The target is a BAH domain-containing protein from the Chryseobacterium group.

Target sequence: MKNITLDFIKGILYTYADLNTPDSNLSYKYEIIEMELEKDESIFLENQFQLPEECLFTIEDINFEEFQKSLNNWFFKNGEISNLQIDERREDNYIELFFNNLNDLIYIKNIKTVEFSYANEAYYELGIYYEYFFIEGDKNKYLVYFKYED

Starting minibinder sequence: MQIDVNKVRELKVELKALEVKDDEARRNGAPYAEQKYWATKVSETAGWIRGYIAFLDDAGQDTTELKQ

Computed backbone of the complex, before any changes:
């Protein structure tokens, strides 16, 4: 059985971000951060990004299919990886492979998305375009986020 | 599909430089936080190389050179 580590998952995320990043000042950043099961998700998010008090957000359950659709967008639709002419029929296989590797590492119990309501000033801390997810595993929780930033 | 593999070669060069820093910190008895910093950077970069090579393999590119 393949030994899946967190660093390997980070490497896959790094690869997709790198292949999507244009030749410009802007870049994609795809990250996974481990946290304790008992840690409050809102507090963790606020501290991790030093969110201002006017940055309001909710954290809501999503199903695995919705998360996989977001993966497809960030891996294959949002950035410049489409210029590499990857066979679109294989995209589902790449997404399934990534999701299965992630699940082998963390034994996913549930996935939540973060919905931000925000006035102007925090865009640079969260990114120009972004999605933030909390994934609960059997032993730990994880913050997984995708962003396009300066 | 042909993806430019130079990124993996660059990461390998960086990994070697990080391994030197990691070895120096351990040999010189640097503070624990510094030793942990370099060990983490080595582990992360090695994982990035593995992830990139795995993607190239799945895409059907010849990765024989990169695995050496």
């Amino acid at each position: 059985m393949k030994n899946i580590t967190l660093d390997f998952i980070k490497g896959i995320l790094y690869t997709y971000a790198d292949l999507n990043t244009p030749d410009s000042n802007l870049s994609y950043k795809y990250e996974i951060i481990e946290m304790e099961l008992e840690k409050d998700e809102s507090i963790f998010l606020e501290n991790q990004f030093q969110l201002p008090e006017e940055c309001l957000f909710t954290i809501e359950d999503i199903n695995f299919e919705e998360f996989q659709k977001s993966l497809n967008n960030w891996f294959f639709k949002n950035g410049e990886i489409s210029n590499l002419q990857i066979d679109e029929r294989r995209e589902d296989n790449y997404i399934e492979l990534f999701f299965n590797n992630l699940n082998d590492l963390i034994y996913i119990k549930n996935i939540k998305t973060v919905e931000f309501s925000y006035a102007n000033e925090a865009y640079y801390e969260l990114g120009i375009y972004y999605e933030y997810f909390f994934i609960e595993g059997d032993k730990n929780k994880y913050l997984v986020y995708f962003k396009y930033e300066d | 599909m042909q993806i430019d593999v130079n990124k993996v070669r660059e990461l390998k060069v960086e990994l070697k430089a990080l391994e030197v820093k990691d070895d120096e910190a351990r040999r010189n008895g640097a503070p624990y936080a510094e030793q942990k910093y370099w060990a983490t950077k080595v582990s992360e970069t090695a994982g990035w190389i593995r992830g990139y090579i795995a993607f190239l393999d799945d895409a059907g590119q010849d990765t024989t050179e990169l695995k050496q």

All structures and binding effects described here are computed rather than measured.

Judge the binder variant glycine 51 to threonine: does predicted binding drop? No, it holds about steady. In the binder's second helix, Gly51 only grazes the target's Phe8, Gly11, Ile12 and Thr15. Threonine rests against Thr15, but the binder shifts, gaining some contacts and losing others. The starting sequence remains the working design.

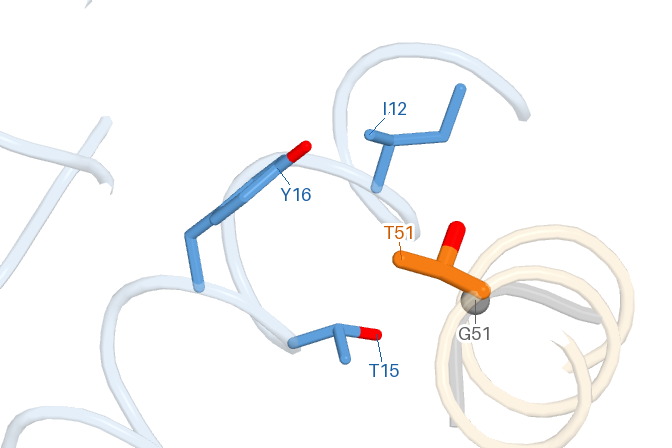
Glycine 51 to threonine, with the old residue overlaid in gray, the new one in orange, and target Ile12, Thr15 and Tyr16 in blue. Only one of the repeated predictions is pictured each time, with dashes for its possible hydrogen bonds; the discussion ignores those that don't recur across predictions.

Is serine 43 to alanine, together with glycine 47 to serine, likely to harm binding? Yes, it is likely harmful, and neither mutation is kept. Alanine cannot make Ser43's hydrogen bond to target Asp7, and serine adds bulk where Gly47 brushes target Asp7 and Gly11. Either could matter, but the variant cannot be placed reliably on the target.

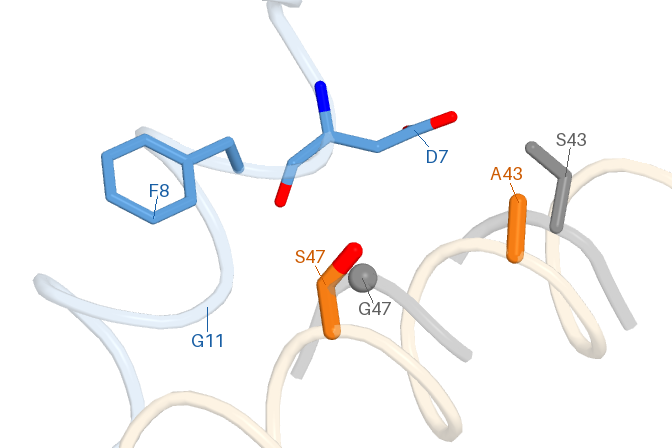
Serine 43 to alanine and glycine 47 to serine, with target Asp7, Phe8 and Gly11.

Does binding survive tyrosine 52 to arginine plus alanine 59 to methionine? Yes, and it is predicted to improve greatly. Arginine retains tyrosine's contacts with target Thr15 and Leu19, while its positive charge turns a hydrogen bond with target Asp18 into a salt bridge. Ala59 hardly reaches the target, whereas the longer, nonpolar methionine lies against its Ile86 and Tyr94. Either mutation could supply the gain, and both enter the working design.

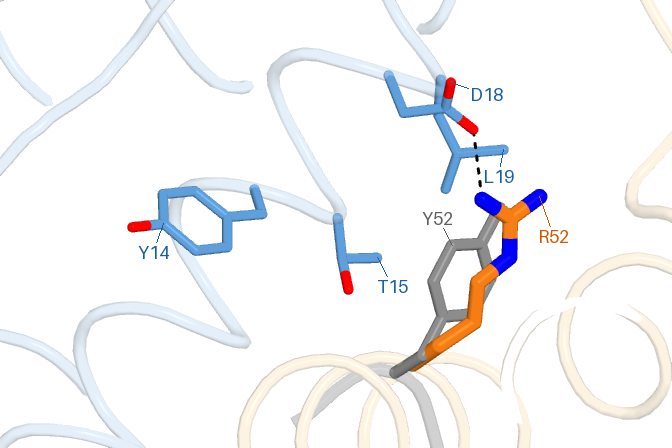
Tyrosine 52 to arginine, with target Tyr14, Thr15, Asp18 and Leu19.

What is the verdict on aspartate 58 to phenylalanine? It is predicted to be beneficial, and joins the working design. Aspartate packs only against target Tyr94, while the ring also reaches target Phe76, Ile86 and Arg90, although binder Met59 loses touch with Tyr94. This largely nonpolar patch may welcome the added packing, the removal of a charge, or both.

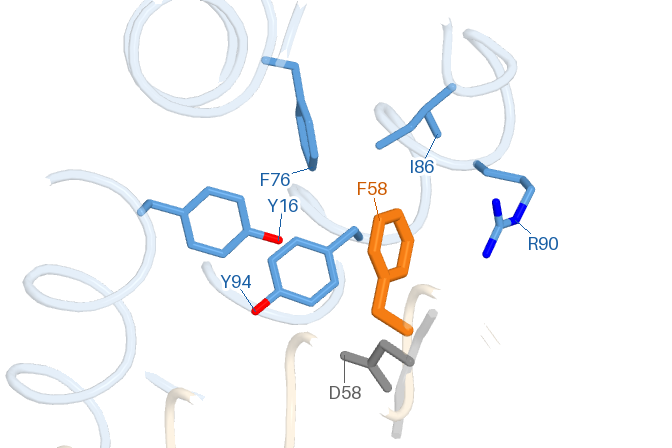
Aspartate 58 to phenylalanine, with target Phe76, Ile86, Arg90 and Tyr94.

Judge the lysine 7 to asparagine variant: does predicted binding drop? Yes, sharply, so lysine stays. Lys7, in the binder's first helix, only skims target Asp18 in the working design, and asparagine makes no lasting contact. Losing a positive charge near Asp18 may matter, but the contacts do not explain so large an effect.

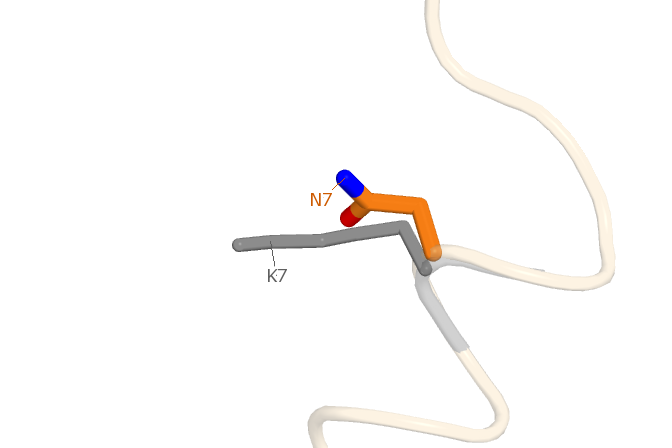
Lysine 7 to asparagine, overlaid, with no target residue close enough to draw.

Is aspartate 4 to isoleucine likely to harm binding? No, it is likely neutral, and is not adopted. Binder Asp4 has no stable partner on the target, while isoleucine reaches from the first helix to target Thr15 and Leu19. Losses elsewhere, including the salt bridge from binder Glu44 to target Lys10, may offset that packing.

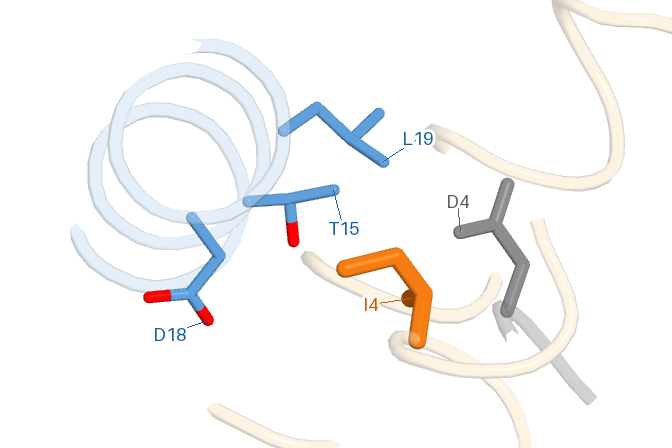
Aspartate 4 to isoleucine, with target Thr15, Asp18 and Leu19.

Does binding survive glycine 51 to histidine intact? No, it is predicted to weaken severely, and glycine stays. No dependable bound structure emerges. A plausible inference is that the ring cannot fit where the binder's helix passes close to target Phe8, Gly11, Ile12 and Thr15.

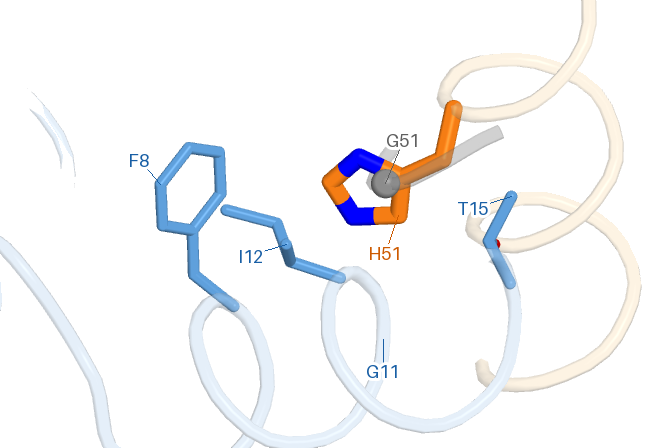
Glycine 51 to histidine, with target Phe8, Gly11, Ile12 and Thr15.

What is the verdict on methionine 1 to valine? The prediction is neutral, leaving the working design unchanged. At the binder's N-terminus, Met1 lies against target Leu19, Ile81 and Leu84, whereas the shorter valine just brushes Leu84. That terminal packing appears to contribute little.

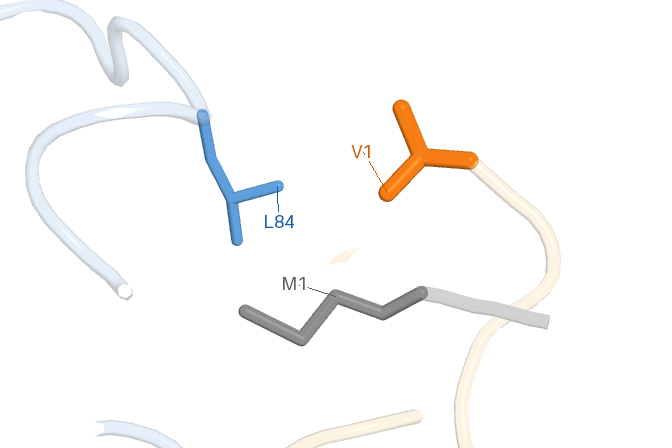
Methionine 1 to valine, overlaid, with target Leu84.

Judge the glycine 51 to serine variant: does predicted binding drop? Yes, it drops, so glycine is retained. Serine presses against target Phe8, Gly11 and Ile12 and hydrogen-bonds to the backbone of Phe8 and Ile12. Crowding or burying its hydroxyl may cost more than these contacts return. Size alone is not the explanation, since the starting design tolerates threonine with a shift in pose.

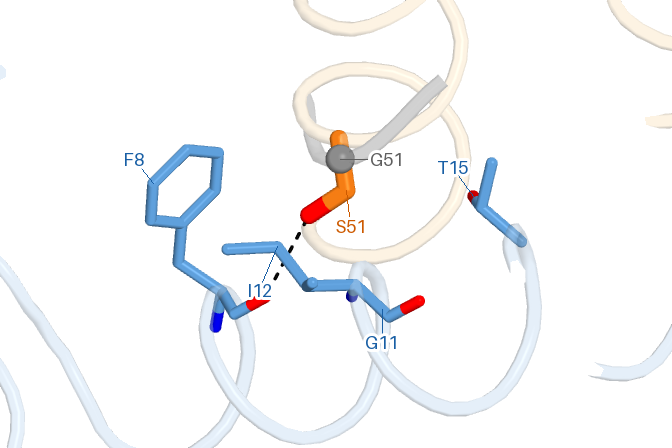
Glycine 51 to serine, with target Phe8, Gly11, Ile12 and Thr15.

Is phenylalanine 58 to glutamine likely to harm binding? No, it is likely neutral, and phenylalanine stays. Glutamine gives up target Phe76, Ile86 and Arg90, and contacts only Tyr94. This suggests that the earlier gain at position 58 owes more to removing aspartate's charge than to adding a ring.

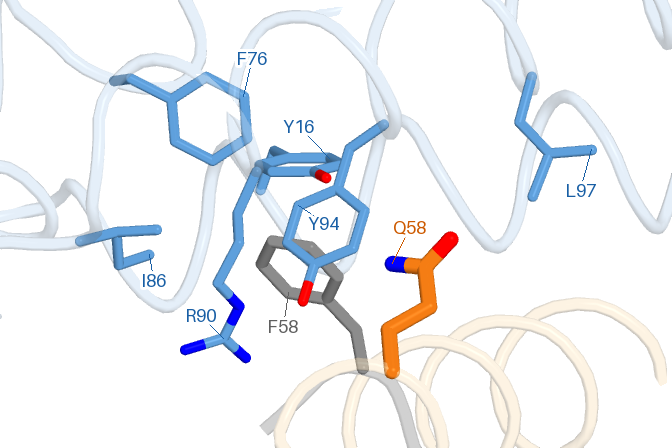
Phenylalanine 58 to glutamine, with target Phe76, Ile86, Arg90 and Tyr94.

Does binding survive arginine 52 to lysine intact? No, modelled binding weakens greatly, so arginine remains. Lysine preserves the salt bridge to target Asp18 and the contacts with target Thr15, but no longer meets target Leu19. Charge alone seems insufficient, and arginine's longer reach and flat tip may let it pair and pack at once.

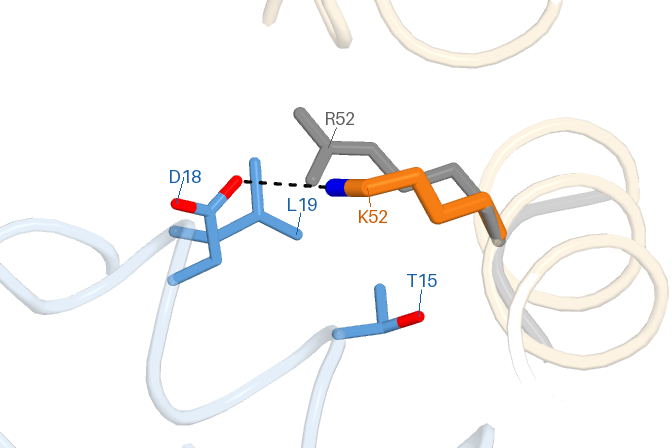
Arginine 52 to lysine, with target Thr15, Asp18 and Leu19.

What is the verdict on phenylalanine 55 to leucine? It is predicted to be strongly detrimental, and is set aside. Binder Phe55 spans target Thr15, Tyr16, Leu19 and Ile81, while leucine reaches only the first two. Binder Arg52 also loses its Leu19 contact and its backbone hydrogen bond to Thr15. The ring probably fills this hydrophobic site and helps seat its neighbor.

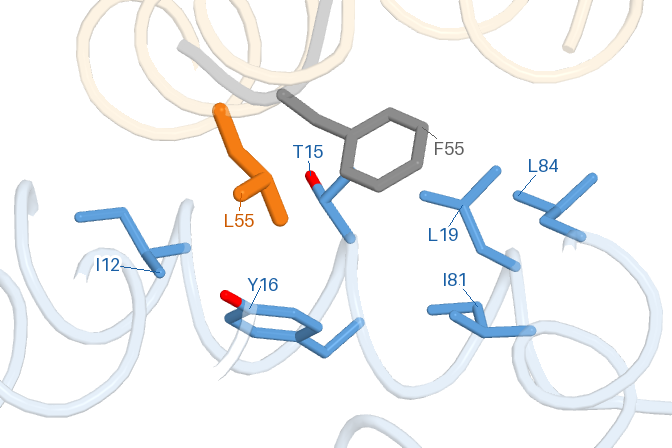
Phenylalanine 55 to leucine, with target Thr15, Tyr16, Leu19 and Ile81.

Judge the variant combining arginine 50 to leucine with phenylalanine 58 to tyrosine: does predicted binding drop? Yes, steeply, and neither is kept. Leucine still touches target Phe8 but lacks arginine's hydrogen bond to the backbone of target Asn3. Tyrosine adds a hydrogen bond to the target's Arg90 backbone, yet leaves its Phe76 and Ile86. The two effects cannot be separated.

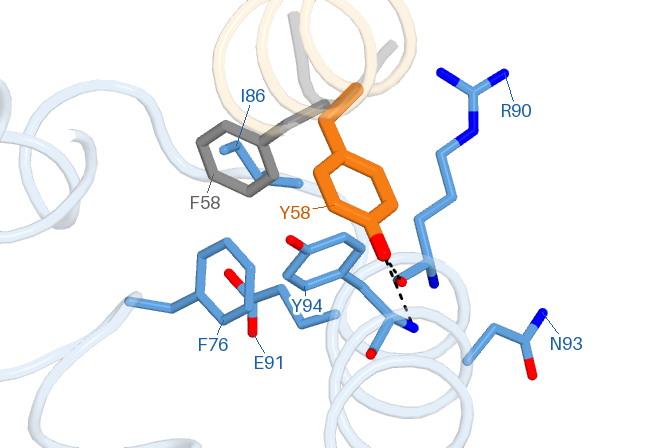
Phenylalanine 58 to tyrosine, overlaid, with target Phe76, Ile86, Arg90 and Tyr94.

Is serine 43 to histidine, paired with phenylalanine 58 to methionine, likely to harm binding? Yes, it is likely very harmful, so both are dropped. Histidine trades serine's hydrogen bond to target Asp7 for packing against target Thr5 and Asp7, and the binder's polar links to target Lys10 and Asn3 disappear. Methionine retains most of phenylalanine's partners, which casts suspicion on histidine without isolating it.

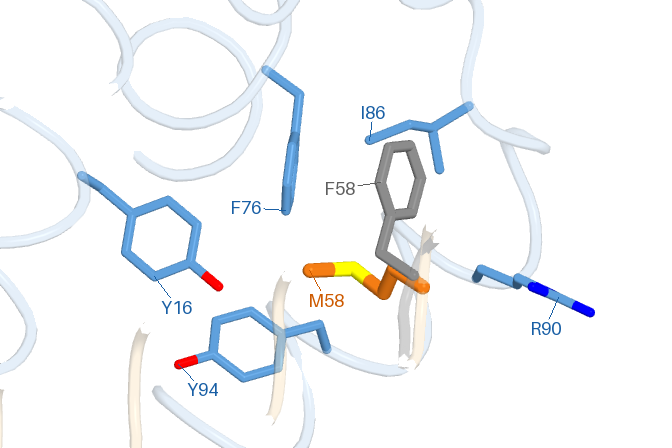
Phenylalanine 58 to methionine, overlaid, with target Tyr16, Phe76, Arg90 and Tyr94.

Does binding survive tryptophan 38 to tyrosine intact? Yes, it is predicted to be essentially intact. Neither ring makes a persistent target contact from this part of the binder's second helix, which probably explains the indifference. The working design keeps tryptophan.

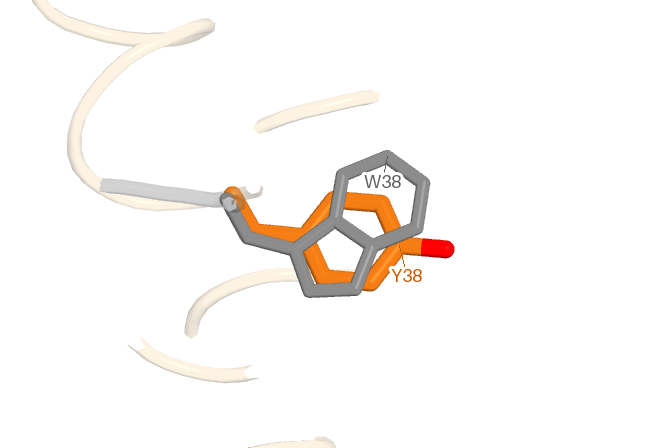
Tryptophan 38 to tyrosine, with no target residue near enough to show.

What is the verdict on tryptophan 48 to histidine with phenylalanine 58 to alanine? The pair is predicted to be highly detrimental, and is not carried forward. Histidine keeps tryptophan's contact with target Tyr14 and adds target Gly11, while alanine touches only target Ile86. The binder shifts, losing its polar links to target Asp7 and Lys10. Shrinking either side chain could be responsible.

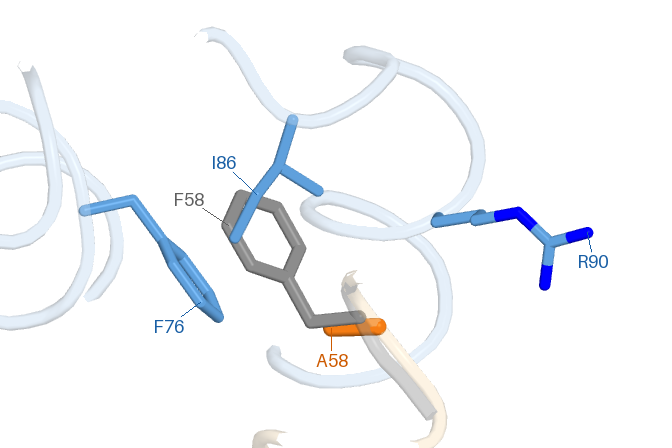
Phenylalanine 58 to alanine, overlaid, with target Phe76, Ile86 and Arg90.

Judge the variant combining glycine 51 to tryptophan with arginine 52 to alanine: does predicted binding drop? Yes, it drops a long way, and the working design stands. With no trustworthy bound structure, the reasons are inferred: tryptophan probably crowds the target helix around Gly11, and alanine cannot form arginine's salt bridge to target Asp18.

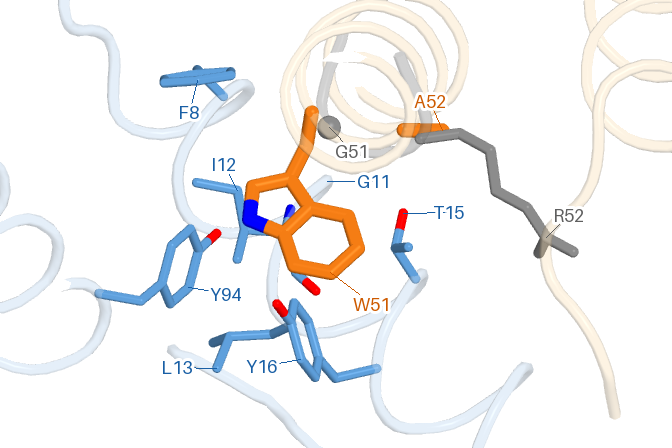
Glycine 51 to tryptophan and arginine 52 to alanine, laid onto the earlier pose, with target Phe8, Gly11, Ile12 and Thr15.

The best design overall carries tyrosine 52 to arginine, aspartate 58 to phenylalanine and alanine 59 to methionine. Its interface is modelled with confidence, and it is predicted to bind far better than the start.

Final sequence: MQIDVNKVRELKVELKALEVKDDEARRNGAPYAEQKYWATKVSETAGWIRGRIAFLDFMGQDTTELKQ

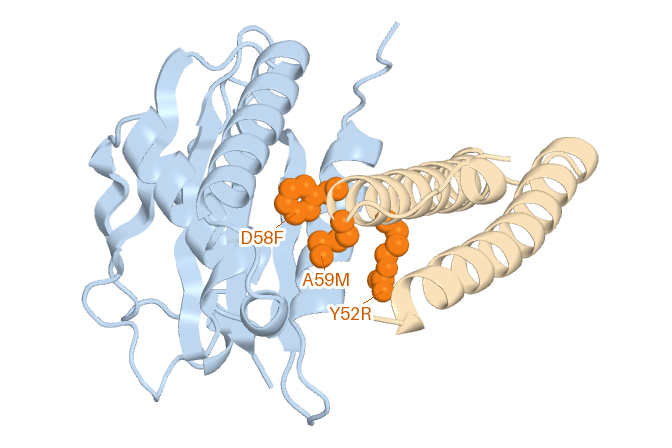
The whole final complex, with the target pale blue, the binder pale orange, and side chains that differ from the start as orange spheres.

The predictions favor a binder whose second helix carries the interface. They prefer arginine at 52, pairing with target Asp18 while lying against Leu19, and phenylalanine at 55, covering target Thr15, Tyr16, Leu19 and Ile81. Position 58 suits an uncharged residue near target Tyr94, with phenylalanine and glutamine about equal, and position 51 is safest as glycine. Lysine at 7 is also favored, for unclear reasons. Support for binder Ser43, Gly47, Trp48, Arg50 and Met59 comes only from paired mutations.

In the binder, the predictions argue against serine or bulky rings at 51, lysine at 52, leucine at 55, aspartate at 58 and asparagine at 7. Neither extra contacts nor a conservative substitution guarantees that predicted binding will hold.